# Reading a minibinder's interface with a phage integrase

Our target is the core-binding domain of a putative integrase from Pseudomonas phage Pf1: ETGRPLDDRLSDLVKVWYDLHGCTLKDGKQRLARCEALAKRLGNPLAFEFDSLAWARYRQRRLTEVKPETVNHEQRYLSAVFSELI

Our starting design is a 93-residue minibinder: SKKRKFNLSFGDKYVLKNISYEFYGISDKKIKAFINGNADLEELFPGYPEAFSFDNLVKLFKRVGEEPLRRFMRALGLDMDEFEKVLKKIKAQ

The site combines helices and loops. The target offers a hydrophobic surface built from Leu6, Phe48, Phe50, Phe82 and Ile86, alongside the charged Arg4, Asp8 and Asp51. The binder lays its first helix across this surface, with further contacts from its other helices.

All structures and binding effects here are computed, so experiments might tell a different story. Each step makes substitutions in the best design so far, the incumbent, and they carry forward only if the variant beats it.

## The aromatic contacts and their surroundings

We begin with F10L and Y14V, and the modelled interface deteriorates sharply. In the incumbent, binder Phe10 rests against target Phe50 and Phe82, while binder Tyr14 touches target Leu6, Leu13, Ala47 and Phe48 and hydrogen-bonds to Asp8. The variant cannot be placed reliably. Smaller side chains probably leave this surface underfilled, though we cannot divide the blame.

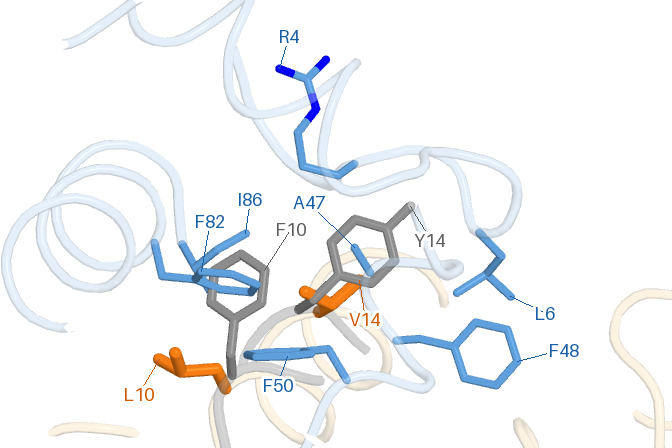
F10L and Y14V near target Phe48, Phe50 and Phe82, with old side chains gray, new ones orange and target residues blue. Here and below, any dashes link polar atoms that lie close in one sampled model; the text counts only contacts that most of the models share.

Next comes K32G, which leaves predicted binding about the same. Binder Lys32, in helix 2, touches target Ile86 and hydrogen-bonds to its backbone; glycine makes no lasting contact. That interaction appears dispensable, and the incumbent stays.

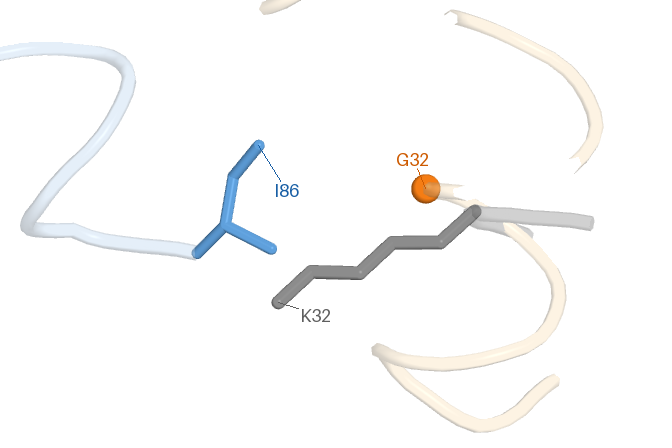
K32G beside target Ile86.

With P68S, we get a far poorer predicted binder. Binder Pro68, in helix 4, sits against target Phe48, and the serine variant has no dependable docking position. Proline may supply both a nonpolar face for the aromatic ring and useful backbone rigidity.

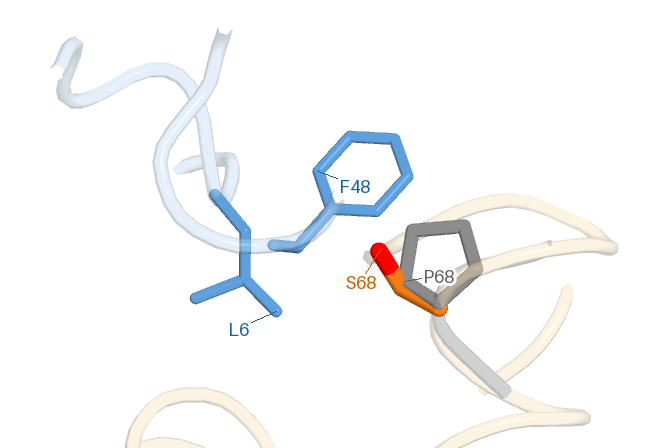
P68S, overlaid on the earlier pose, near target Leu6 and Phe48.

Now take F10V alone: the modelled interface deteriorates. Its geometry becomes uncertain, but valine plausibly lacks the reach to bridge target Phe50 and Phe82 as the binder's phenyl ring does.

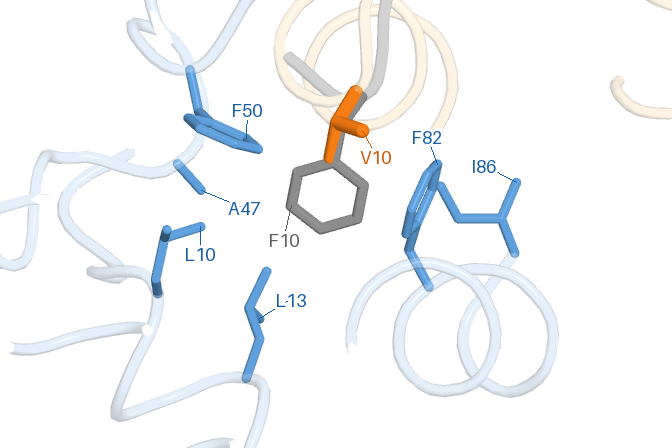
F10V, overlaid on the earlier pose, near target Phe50 and Phe82.

Combining F10L, G11K and Y14V gives a much poorer predicted binder, with no trustworthy placement. Binder Gly11 ordinarily makes a backbone-to-backbone hydrogen bond with target Phe50, a close approach that lysine could crowd. But the other two substitutions already do great damage together, so lysine's own effect is unknown.

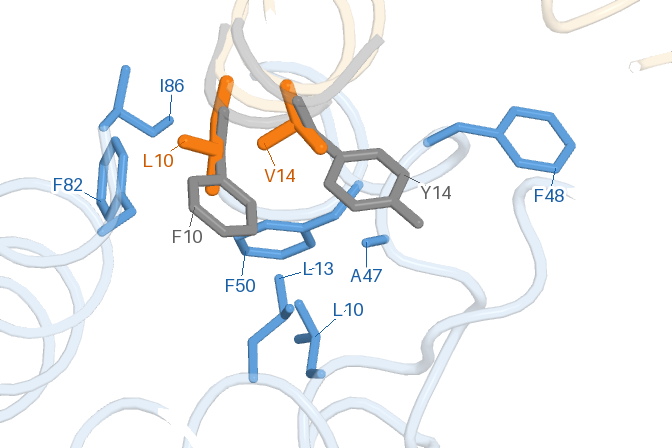
F10L and Y14V, overlaid on the earlier pose, near target Phe48, Phe50 and Phe82.

When we make F10Y and D28Y, the modelled interface improves. Binder Tyr10 keeps target Phe50 and Phe82, reaches Leu78 and hydrogen-bonds to Ser79. In helix 2, binder Tyr28 meets target Ile86, where aspartate had no steady partner. Either could explain the gain, and both enter the new incumbent.

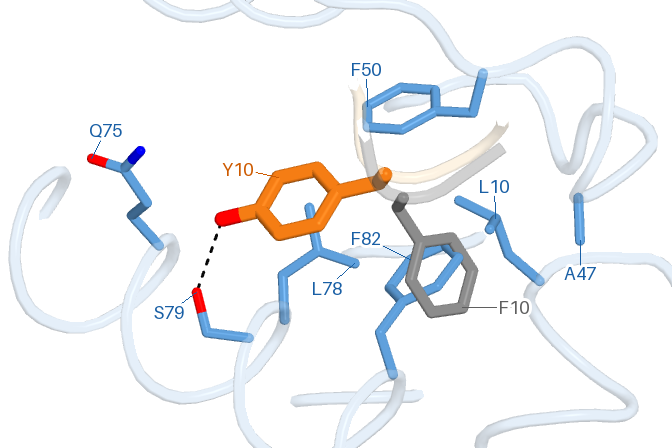
F10Y among target Phe50, Leu78, Ser79 and Phe82.

## Along helix 1 and across to helix 4

Y14V with R71K makes a poorer predicted binder. Binder Val14 still touches target Ala47 and Phe48 and picks up Ile86, but gives up Leu6, Leu13, Phe82, Leu85 and the bond to Asp8. Binder Lys71 stays against target Phe48 without arginine's hydrogen bond to its backbone. New hydrogen bonds elsewhere apparently fail to compensate.

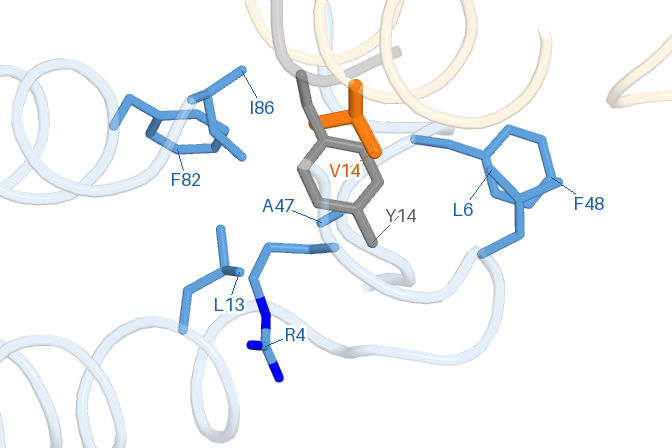
Y14V near target Leu6, Ala47, Phe48 and Ile86.

This step brings Y14A, K17F and N18K, and the modelled interface deteriorates severely. Alanine removes the binder's broad Tyr14 ring, while the other substitutions alter residues that meet target Ile86 and Leu6, respectively. The missing ring is a reasonable suspect, but there is no reliable complex to inspect.

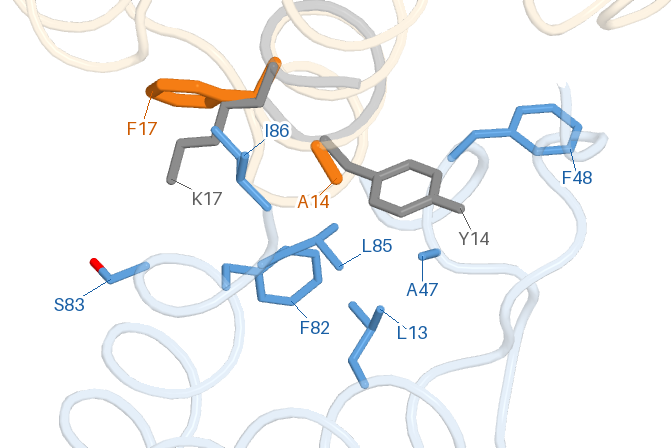
Y14A and K17F, overlaid on the earlier pose, near target Phe48, Phe82 and Ile86.

Y10E, G11N and Y14E together yield a far poorer predicted binder, whose position is unresolved. Burying carboxylates where the binder's tyrosines met target Phe48, Phe50 and Phe82 should be costly, and target Asp8 may repel binder Glu14. We cannot separate out the asparagine's effect.

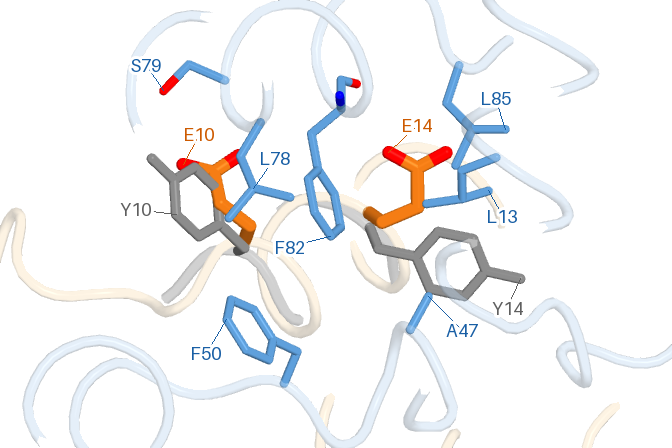
Y10E and Y14E, overlaid on the earlier pose, near target Leu13, Phe50 and Phe82.

With the single substitution K17Q, the modelled interface deteriorates. Binder Lys17 lies against target Ile86, whereas glutamine only grazes Phe82 and Leu85. Lysine has a long hydrocarbon stem beneath its charge, which may suit this nonpolar edge better.

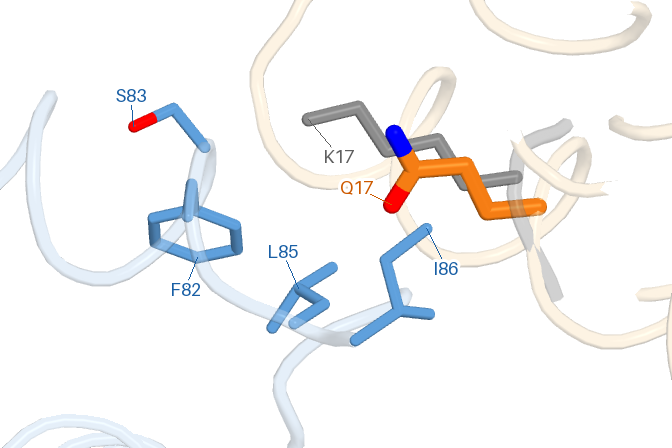
K17Q near target Phe82, Leu85 and Ile86.

Pair Y14F with N18Y, and we have a much poorer predicted binder with no convincing placement. Phenylalanine lacks the hydroxyl that bonds to target Asp8, and tyrosine adds bulk where binder Asn18 touched target Leu6. Either might be responsible.

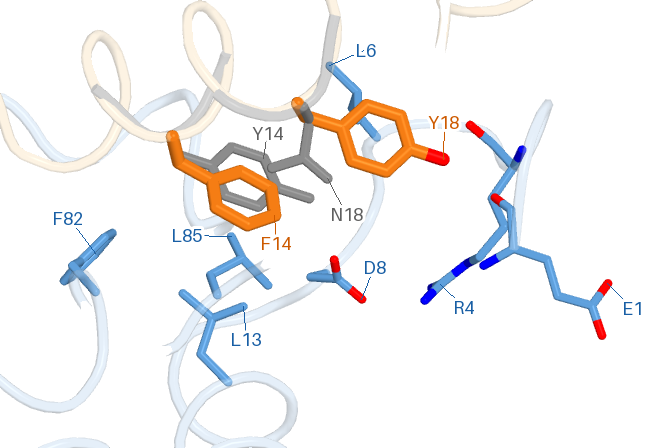
Y14F and N18Y, overlaid on the earlier pose, near target Arg4, Leu6 and Asp8.

## The target's loops and the surface between them

N18R, on its own, gives a better predicted binder and becomes the incumbent. Binder Asn18 touched only target Leu6. Arginine keeps that contact, forms a salt bridge with target Asp8 and hydrogen-bonds to the backbone of Arg4 and Pro5. These gains seem to outweigh lying close to the positive charge of target Arg4.

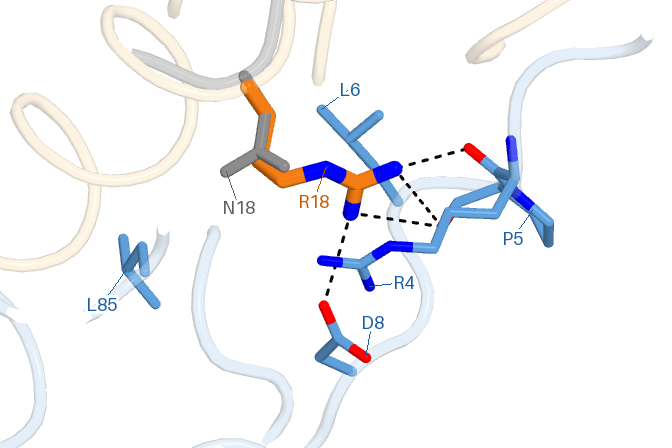
N18R beside target Arg4, Pro5, Leu6 and Asp8.

Now we make Y10F, Y21S and Y28D, and the modelled interface improves. Binder Phe10 loses the hydrogen bond to target Ser79 but adds contact with Trp55. Binder Ser21 and Asp28 merely brush target Ile86, where the tyrosines sat snugly, and the bond from position 28 to the target's Ser83 backbone goes. All three carry forward.

Notice that this undoes our earlier F10Y and D28Y. It is tempting to credit Ser21, but no variant isolates it, and the contacts do not clearly explain the gain.

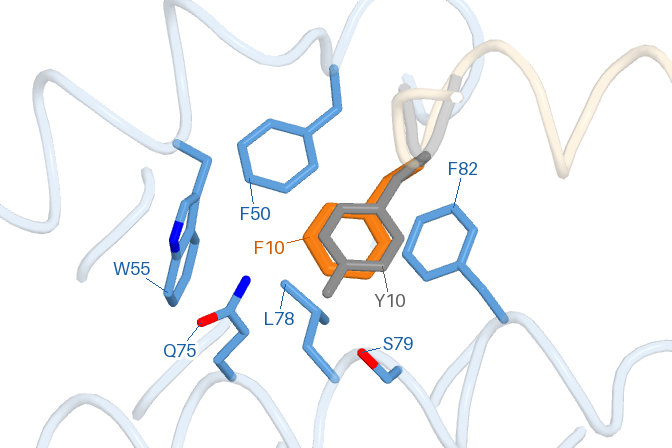
Y10F among target Phe50, Trp55, Ser79 and Phe82.

Under E22H, R63Q and R71D, the modelled interface deteriorates greatly. Binder His22 loses glutamate's salt bridge to target Arg4, and binder Asp71 loses arginine's hydrogen bond to the target's Phe48 backbone. Binder position 63, in helix 3, only skims the target before and after, so the lost polar links are the likelier causes.

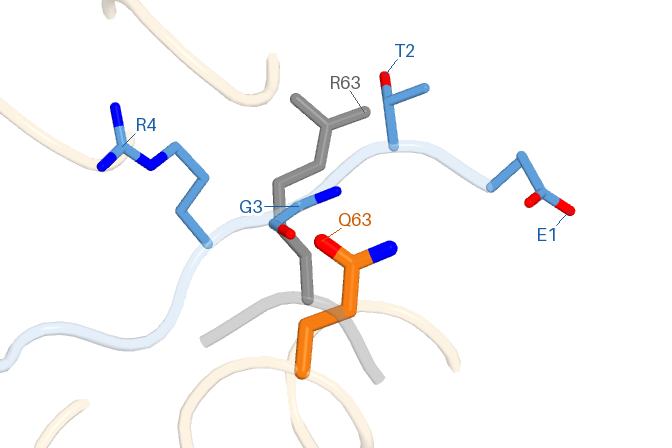
R63Q near target Thr2, Gly3 and Arg4.

A far poorer predicted binder comes from R18A with K32R. Binder Ala18 retains target Leu6 but loses the salt bridge to Asp8 and the backbone bonds along that loop. Binder Arg32 gains a hydrogen bond to the backbone of target Ile86. Since position 32 mattered little earlier, losing Arg18 probably dominates.

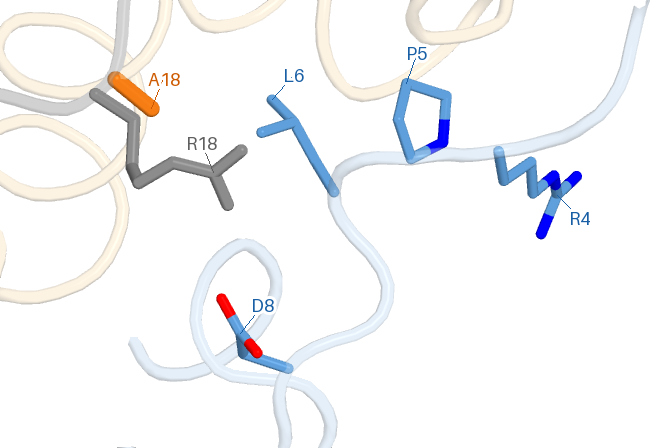
R18A beside target Arg4, Pro5, Leu6 and Asp8.

With F10R, Y14V and R71Y, the modelled interface deteriorates steeply, leaving no credible docked arrangement. The binder now presents a charge toward target Phe50, Trp55 and Phe82, lacks the Tyr14 ring, and replaces the arginine that bonded to target Phe48. Any of these could contribute.

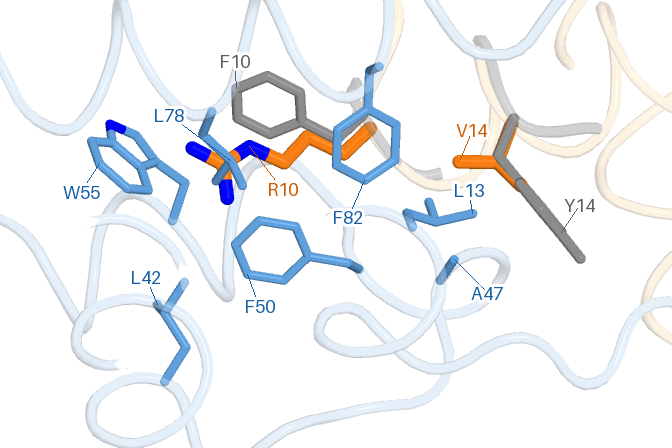
F10R and Y14V, overlaid on the earlier pose, near target Phe50, Trp55 and Phe82.

S21W, V64W and P68V produce a much poorer predicted binder. Yet binder Trp21 settles against target Ile86, binder Trp64 keeps target Leu6 and bonds to the Arg4 backbone, and binder Val68 touches target Leu6 as well as Phe48. Binder Ile19 does lose target Leu6, but the contacts hardly explain so large a drop. Crowding or the missing proline may matter.

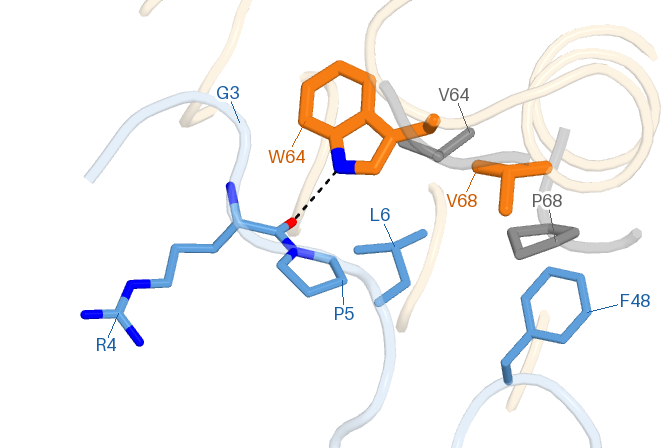
V64W and P68V near target Arg4, Leu6 and Phe48.

## The whole interface

Our best design is the incumbent left by Y10F, Y21S and Y28D. It is a far better predicted binder than the start, from which it differs only by N18R and Y21S.

Here is its sequence: SKKRKFNLSFGDKYVLKRISSEFYGISDKKIKAFINGNADLEELFPGYPEAFSFDNLVKLFKRVGEEPLRRFMRALGLDMDEFEKVLKKIKAQ

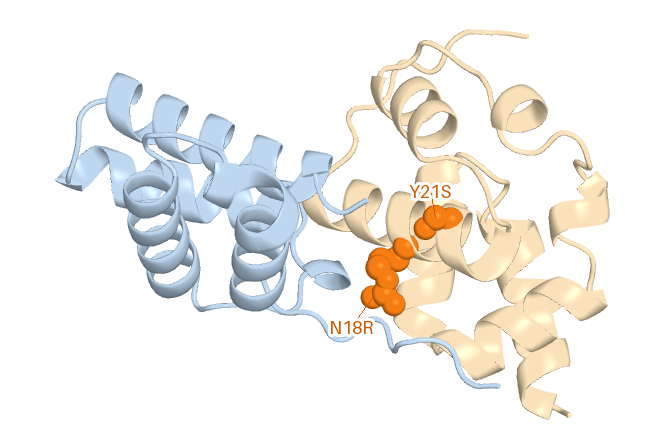
The final complex, with the target pale blue, the binder pale orange and the side chains changed by N18R and Y21S as orange spheres.

So what does this target want? The predictions favor aromatic residues on binder helix 1: phenylalanine or tyrosine at position 10 against target Phe50 and Phe82, and tyrosine at 14 to cover hydrophobic surface while bonding to target Asp8. Between them, the best design keeps Gly11 and its backbone bond to target Phe50, although glycine is never tested alone.

Around that core, they favor binder Arg18 for target Asp8 and the nearby backbone, the long binder Lys17 near target Leu85, and binder Pro68 against target Phe48. Binder Glu22 and Arg71 also look worth keeping for their polar links, on the weaker evidence of combined substitutions. Binder Val15, Ile19 and Val64 supply nonpolar cover for target Leu6.

The predictions argue against small or charged replacements for the aromatic pair, and against stripping away the polar links to the target's Arg4-to-Asp8 loop. They also caution against adding bulk simply to touch more of the target, since a variant can gain contacts and still be a much poorer predicted binder.